Scientist: The target is the DNA-binding protein TubR from Priestia: MSDYFEEVMRKLTIEDVSILGWLFQNEANAVFKAIKKSSIADELEYSTANFRKTLNKLEAIHFIGTVTGGKEHKLYLTEYGQQAVQQAIHHGEENEEVEEI

The starting antibody Fv, numbered sequentially along each chain, is: VH: QVQLVQSGAEVKKPGASVKVSCKASGYTYTSYPINWMRQAPGQGLEWMGWIIKKYNLTKYADKFQGRVTFTLDTSISTAYMELSRLRSDDTAVYYCARDGRGYSFGLAYWGQGTLVTVSS VL: DVVMTQSPLSLPVTLGQPASISCRSSQSVLFSMGDDFLHWYLQKPGQSPQLLIYKASNRNSGVPDRFSGSGSGTDFTLKISRVEAEDVGVYYCMQNNLILLTFGQGTKLEIK

Predicted complex (target, then binder):
């Protein structure tokens, strides 16, 4: 069971998944491929407060990692974050399908 | 039931562009990615990329970056793949496909394919 | 870049006999939560590919139980316990771990 993981997934907002998805599509999936926070902020056009809140959440649940030591922090997608974005993107909304089962 | 129905065969000259459509029905079209693949005559399957409306995300395979564009017309539940600057080696059957239910991750639903022929 | 390598590429089989197809990935497709993102497809002559097995070992709906998948990490096998005439076609493995989707070269299964 992944009751805990699925509970976390159900609490992800569209903003959460969009950030994870952006990192995913830009292949920021390793420390050496990490991308500057400003590049993400510019592309997604979130408010500064909303952006920071989202990043803090994603880091706390270990879906993203942060590379420090430069002038600006960089972000990358952890393996857990990769799994999360794949499930969110590929899962869909099963309750809205007309023909199933 | 989930269905993906593609536009008909096309014949193009080198240097032209082609736009293949994929009309979706039987599900919430915007909540699943649409994947695009192609298959040259006698060859294997080749992934071109995917697009999903729900999160405004698109991914193109490196080989096609700069030549392919995926678009969506949500009012008619139709995805489009446009490939520009066509060459003879772009002759192939082009497919759209969608993931299966749940966390399967397999491409369970495929369009019937669209033959694009590029010849002088 | 994950490369998927299938063997054999051509597989002639007598009706009623078992068949086995191997797929090897250049990198592990096992994800941290225990799923192998490896899938098997059959493309019958003149048709679109159809999903047989998802996540290494799960049969897709409507797929006969003579088809089974096994393996983990980098080495995977598709088995058909008793080949029937309708099983003719090209079999592909595909991975969709690690951002990109990659297909194997295909294995053409023929009767006799």
């Amino acid at each position: 069971m992944s009751d805990y993981f699925e509970e976390v997934m159900r609490k992800l907002t569209i903003e959460d998944v969009s950030i994870l998805g952006w990192l995913f599509q830009n292949e920021a999936n390793a420390v050496f491929k990490a991308i500057k926070k400003s590049s993400i902020a510019d592309e997604l056009e979130y408010s500064t407060a909303n952006f920071r809140k989202t990043l803090n959440k994603l880091e706390a649940i270990h879906f993203i990692g942060t590379v420090t030591g430069g002038k600006e922090h960089k972000l990358y997608l952890t393996e857990y974050g990769q799994q999360a974005v794949q499930q969110a993107i590929h899962h869909g909304e099963e309750n809205e399908e007309v023909e199933e089962i | 039931q989930v269905q993906l129905v593609q536009s008909g065969a096309e014949v193009k000259k080198p240097g032209a562009s082609v736009k293949v459509s994929c009309k979706a029905s039987g599900y919430t079209y915007t909540s699943y990615p649409i994947n695009w693949m192609r298959q040259a005559p006698g060859q294997g399957l080749e992934w071109m990329g995917w697009i999903i409306k729900k999160y405004n995300l698109t991914k193109y395979a490196d080989k096609f970056q700069g030549r392919v564009t995926f678009t969506l017309d949500t009012s008619i539940s139709t995805a489009y793949m446009e490939l520009s600057r066509l060459r003879s080696d772009d002759t192939a059957v082009y497919y759209c496909a969608r993931d299966g239910r749940g966390y399967s991750f397999g491409l369970a639903y495929w369009g019937q394919g669209t033959l694009v022929t590029v010849s002088s | 870049d994950v490369v998927m390598t299938q063997s054999p590429l051509s597989l002639p089989v007598t009706l009623g006999q078992p068949a086995s197809i191997s797929c090897r990935s250049s990198q592990s497709v096992l994800f941290s939560m225990g799923d192998d993102f490896l899938h098997w497809y059959l493309q019958k002559p003149g048709q679109s590919p159809q999903l047989l097995i998802y996540k290494a070992s799960n049969r897709n709906s409507g797929v006969p139980d003579r088809f089974s998948g096994s393996g983990s990490g980098t080495d995977f096998t598709l088995k058909i316990s008793r080949v029937e005439a309708e099983d003719v076609g090209v079999y592909y493995c595909m991975q969709n771990n690690l951002i990109l989707l990659t297909f194997g070269q295909g294995t053409k299964l023929e009767i006799k």

Colleague: None of these binders has been made or tested, so all structures and outcomes are predictions.

Scientist: What does heavy T58I/Y103L/F105Y with light F31D do to the complex's strength? Heavy T58's backbone hydrogen-bonds to target Q25, heavy Y103 and F105 together cover target Q86, Q87, H90 and H91, and light F31 touches target E79, Q82 and Q83.

Colleague: It is predicted to weaken it, so the start remains the working design. No reliable pose emerges. Losing aromatic packing may hurt, but no single substitution can be blamed.

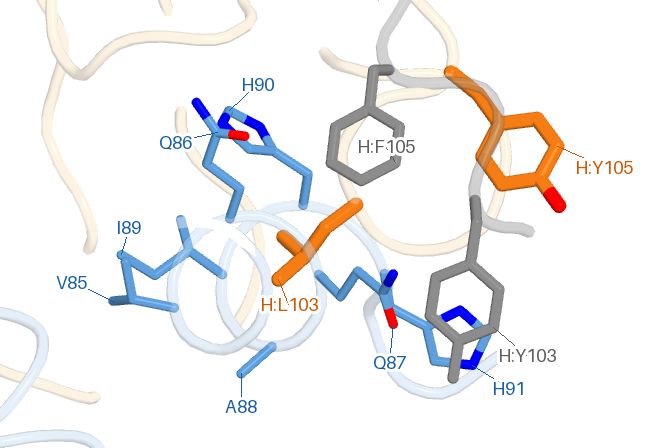
Heavy Y103L/F105Y overlaid on the earlier pose near target Q87, H90 and H91, with old side chains gray, new ones orange and target residues blue. Throughout, dashed lines are the polar contacts of just the one model drawn; the description keeps to bonds found in a majority of the models.

Scientist: Is light N60A/I99L likely to reinforce the interaction? N60 has no stable contact, while I99 rests against target F24 and E27.

Colleague: Yes, likely reinforced, and both enter the working design. A60 makes no lasting contact, but L99 nestles among target F24, Q86, I89 and H90. Leucine branches farther from the backbone and may fit this partly hydrophobic patch better, though neither substitution is assessed alone.

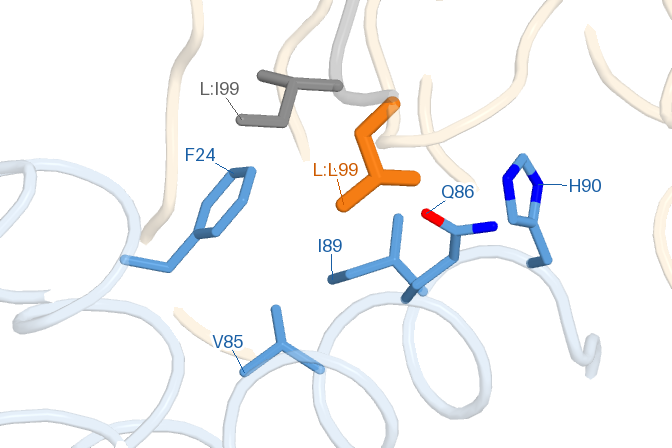
Light I99L in the new pose, among target F24, Q86, I89 and H90.

Scientist: Heavy Y32 lies against target G92 and hydrogen-bonds to the E93 backbone. Does Y32L reduce affinity?

Colleague: No, predicted affinity rises, and L32 is carried forward. It gives up the hydrogen bond but packs against both residues, suggesting that nonpolar bulk suffices here. Heavy K54 and R101 lose salt bridges, however, so the contacts don't fully explain the gain.

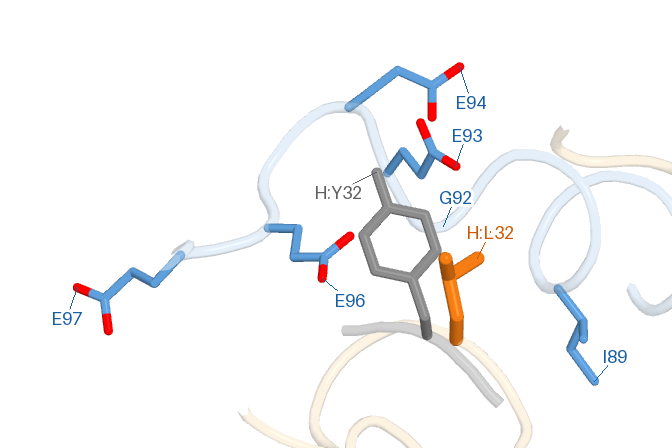
Heavy Y32L beside target G92 and E93.

Scientist: Would heavy G26K/S31H make the binder better? G26 grazes target E99 and E100, and S31 hydrogen-bonds to target E96.

Colleague: Probably not; it looks worse and is dropped. K26 only brushes target E99, forming no salt bridge, while H31 meets target G92. Losing serine's hydrogen bond may be the cost.

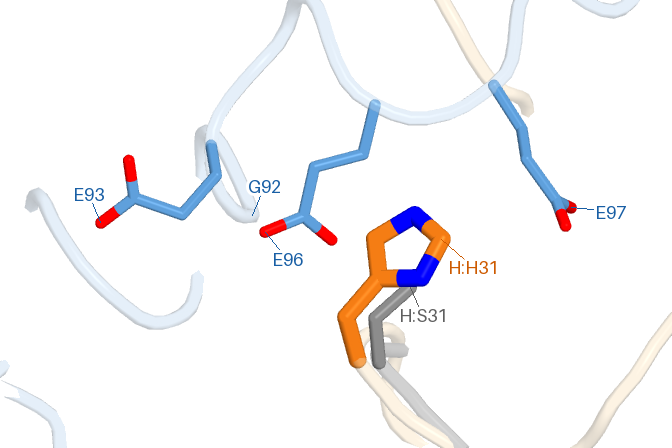
Heavy S31H near target G92, E93 and E96.

Scientist: Light S32 hydrogen-bonds to target Q83. Is S32L a good or bad idea for binding?

Colleague: Bad here; computed binding drops, so serine stays. Leucine contacts target Y80 and Q83, but in this setting that packing may not repay the lost hydrogen bond.

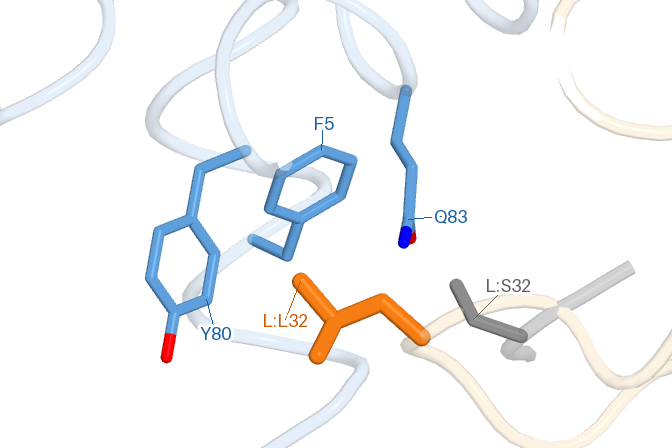
Light S32L with target F5, Y80 and Q83.

Scientist: What does heavy S31Y/L32K/S104G with light F31R do to the complex? Heavy S31 bonds to target E96, L32 covers target G92 and E93, and S104 skims target H90 and E93. Light F31 now touches target Q86 and Q87.

Colleague: It greatly weakens predicted binding and is set aside, with no dependable pose. Putting charges at two hydrophobic contacts is one possible cause.

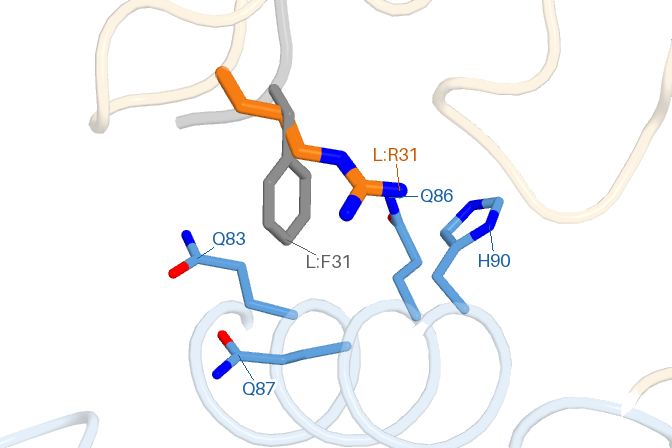
Light F31R overlaid on the earlier pose near target Q83, Q86 and Q87.

Scientist: Is heavy Y29F/L32Y with light F31D/S32L likely to reinforce the interaction? Heavy Y29 has no regular partner and heavy L32 covers target G92 and E93. Light F31 touches target Q86 and Q87, and light S32 bonds to target Q83.

Colleague: Yes, likely reinforced, and this becomes the working design. The pose shifts. Heavy F29 still lacks a partner, while heavy Y32 regains its bond to the target E93 backbone. Light D31 hydrogen-bonds to target Q83, and light L32 packs against target E79, Y80 and Q83. Aspartate may take over serine's bonding role, freeing leucine to pack. That would explain why S32L alone fares worse, but the credit belongs to the set.

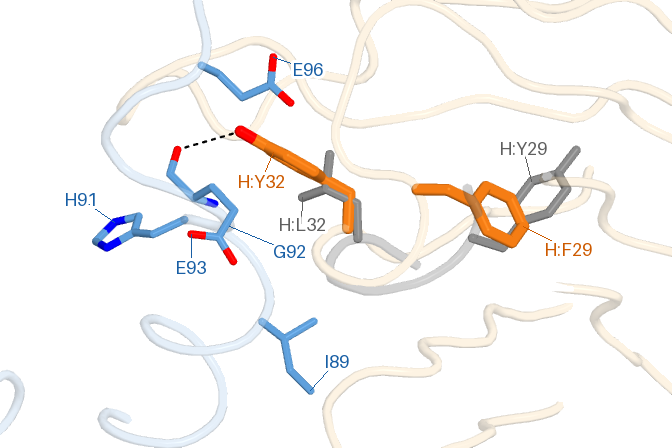
Heavy Y29F/L32Y with target H91, G92 and E93.

Scientist: Does heavy S31Y/Y55T/L57V/S104G reduce affinity? S31 now bonds to target E93, Y55 spans target I14, V17, A88 and I89, and L57 sits on target G21. S104 has no persistent contact.

Colleague: Yes, predicted affinity falls sharply, so none is kept. There is no trustworthy pose, but the shorter threonine and valine may fail to reach the nonpolar surface of these helices.

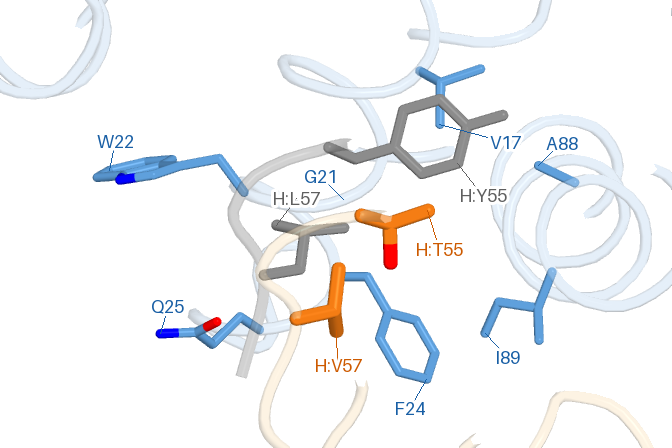
Heavy Y55T/L57V near target V17, G21, A88 and I89.

Scientist: Would heavy Y32N improve the binder? The tyrosine again lies on target G92 and bonds to the E93 backbone.

Colleague: Probably not; it looks worse, and tyrosine stays. Asparagine only grazes target H90, G92 and E93. Since leucine and tyrosine both serve here, the position seems to need a sizeable packing surface more than a polar group.

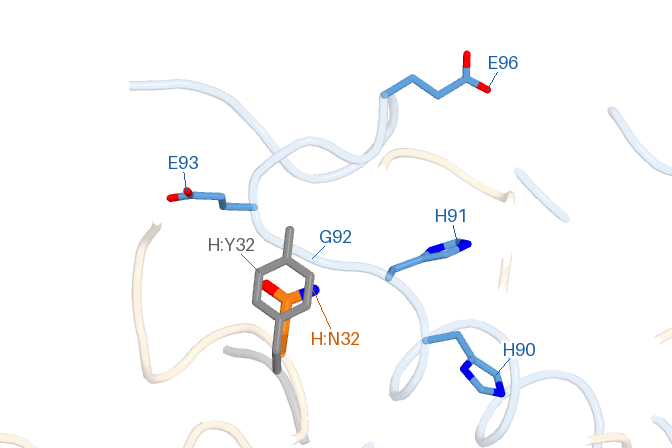
Heavy Y32N beside target H90, G92 and E93.

Scientist: Light Y54L/L98V: good or bad for binding? Framework Y54 has no stable contact, and L98's backbone hydrogen-bonds to target Q86.

Colleague: Bad; modelled binding drops steeply, and the pair is discarded. The pose is different, with V98 against target M9, L12, T13 and V17 and bonded backbone to backbone with L12. Light L54 remains unengaged. Either substitution might disturb the loops that support the earlier pose.

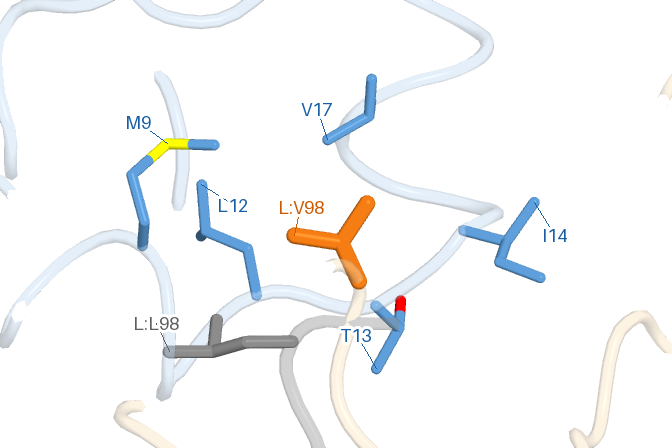
Light L98V in the new pose, near target M9, L12, T13 and V17.

Scientist: Heavy S104 has no consistent partner. What does S104T do to the complex's strength?

Colleague: Nothing notable is predicted, so serine remains. Threonine finds no partner either, and its extra methyl presumably has little to touch.

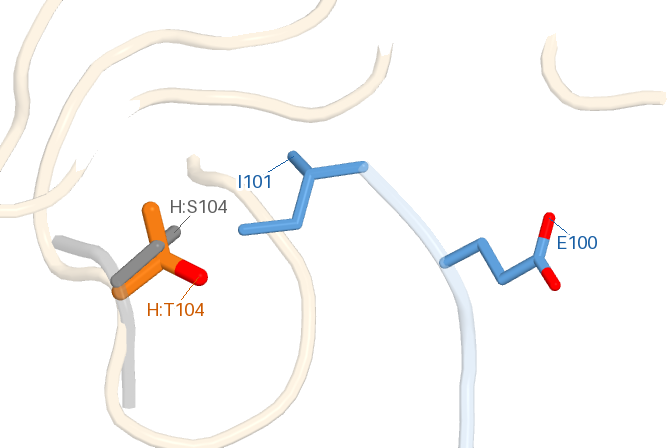
Heavy S104T with target E100 and I101.

Scientist: Is heavy K59R with light N96P likely to reinforce binding? K59 forms a salt bridge with target E27, while N96 brushes target Q86 and H90.

Colleague: No, likely severely undermined, and neither is adopted. No pose is convincing. Arginine keeps the charge, whereas proline restricts the backbone and could distort light CDR3, but their effects can't be separated.

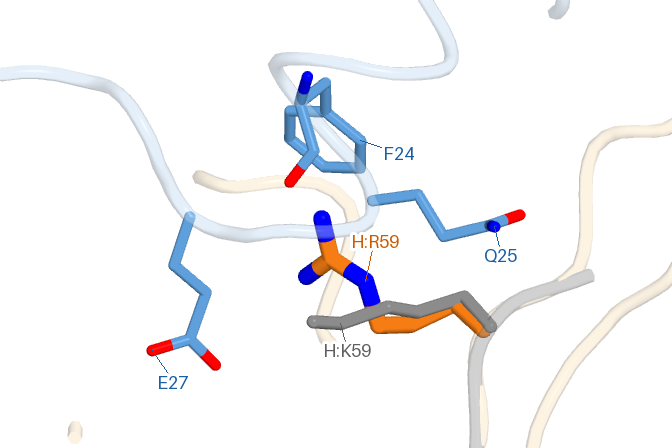
Heavy K59R overlaid on the earlier pose near target F24, Q25 and E27.

Scientist: Light F37 leans on target Q86. Does F37L reduce affinity?

Colleague: No, expected affinity is about the same, and phenylalanine stays. Leucine scarcely reaches Q86, suggesting that this particular contact contributes little.

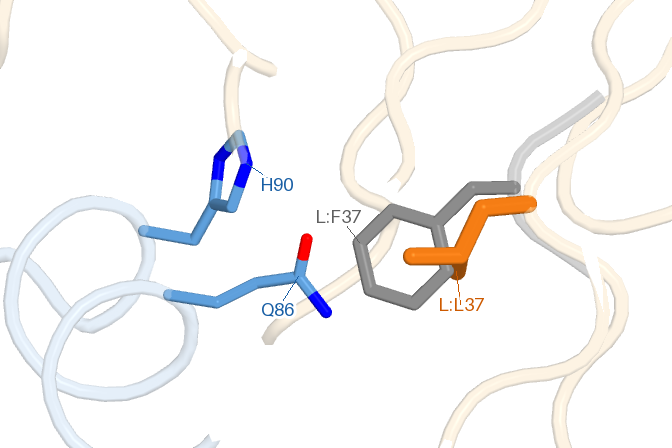
Light F37L near target Q86 and H90.

Scientist: Would heavy T58Q make the binder better? T58 bonds to target Q25 through its backbone.

Colleague: Probably not; it looks unchanged, so threonine is retained. Glutamine makes the same bond, which plausibly depends little on the side chain.

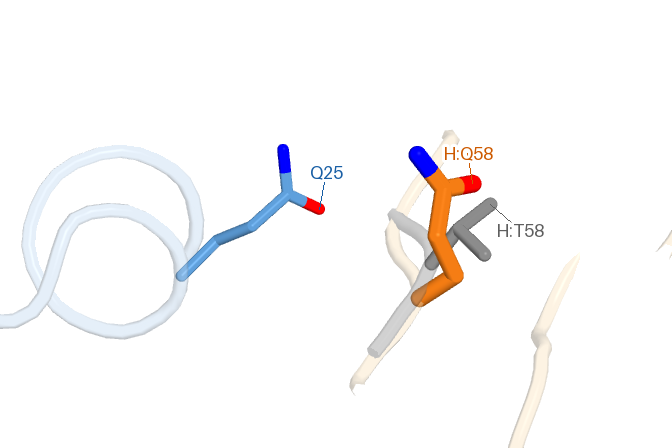
Heavy T58Q beside target Q25.

Scientist: Heavy R98L/R101N: good idea or bad? R98 has no lasting target contact, while R101 bonds to the target V98 backbone and lies against E99.

Colleague: Bad; predicted binding plunges, so both arginines stay. Without a credible pose the reason is uncertain. Removing positive charges may lessen attraction to the target's acidic tail, and R98 may also support heavy CDR3.

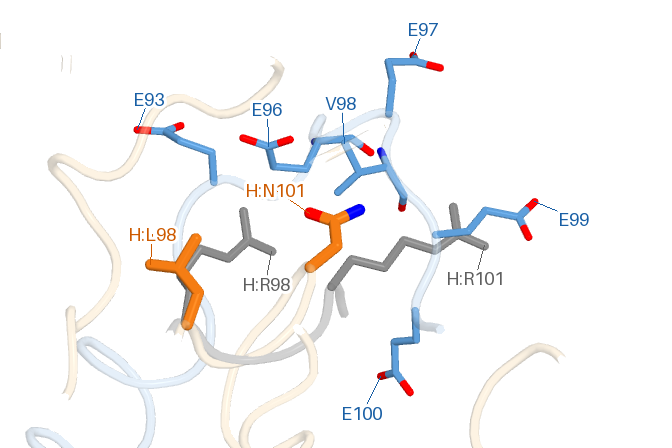
Heavy R98L/R101N overlaid on the earlier pose near target E97, V98 and E99.

Scientist: What does heavy Y27W with light L32V/F37R/S61D do to the complex? Heavy Y27 has no regular partner. Light L32 covers target E79, Y80 and Q83, F37 meets target Q86, and S61 skims target I101.

Colleague: It is predicted to weaken it greatly and is rejected. The pose shifts, none of the new residues holds a contact, and light D31 loses its bond to target Q83. Lost light CDR1 packing may contribute.

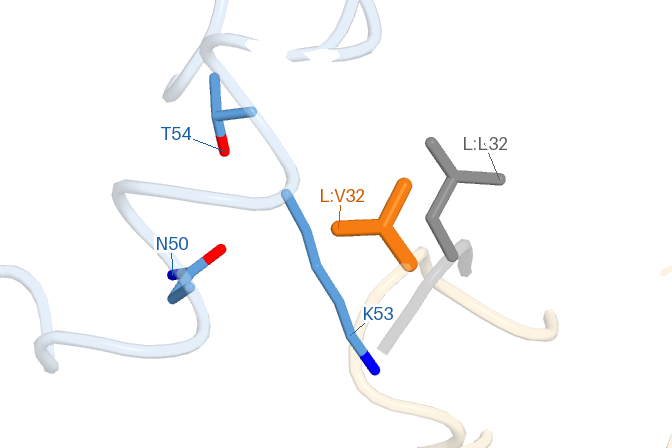
Light L32V in the new pose, with target N50, K53 and T54.

Scientist: Which design is best overall?

Colleague: The one carrying heavy Y29F and light F31D/S32L/N60A/I99L. It is predicted to be far better than the start, with moderate confidence in its interface: VH: QVQLVQSGAEVKKPGASVKVSCKASGYTFTSYPINWMRQAPGQGLEWMGWIIKKYNLTKYADKFQGRVTFTLDTSISTAYMELSRLRSDDTAVYYCARDGRGYSFGLAYWGQGTLVTVSS VL: DVVMTQSPLSLPVTLGQPASISCRSSQSVLDLMGDDFLHWYLQKPGQSPQLLIYKASNRASGVPDRFSGSGSGTDFTLKISRVEAEDVGVYYCMQNNLLLLTFGQGTKLEIK

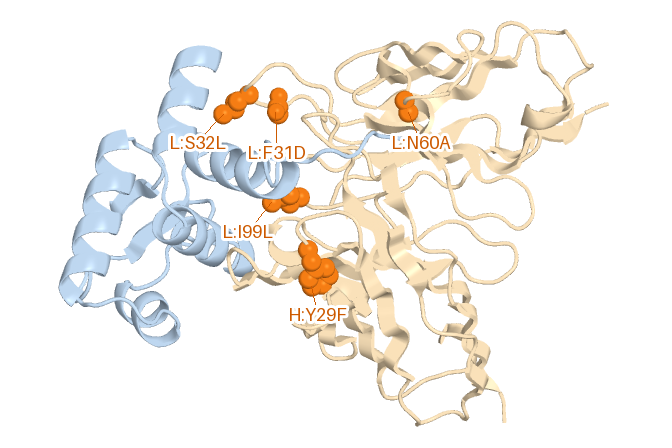
The final complex, with the target pale blue, the binder pale orange and side chains that differ from the start as orange spheres.

Scientist: So what does this target want from a binder?

Colleague: The predictions favor hydrophobic packing around target F24 and I89, supplied by light L99 and heavy W50 and Y55, and tyrosine or leucine at heavy 32 against target G92. At target Q83 they favor keeping a hydrogen-bond partner, such as light D31 with light L32 packing alongside. The best model also has heavy Y103 and F105 against target H91, light N97 and the L98 backbone bonded to target Q86, heavy K59 paired with target E27, and heavy S31 and R101 along the acidic tail.

Heavy 58 and 104 and light 37 appear to tolerate modest changes. The predictions argue against asparagine at heavy 32 and against light S32L on its own. Less certainly, because those substitutions come in groups, they disfavor shortening heavy 55 and 57, enlarging heavy 31, removing the heavy CDR3 arginines and putting proline at light 96.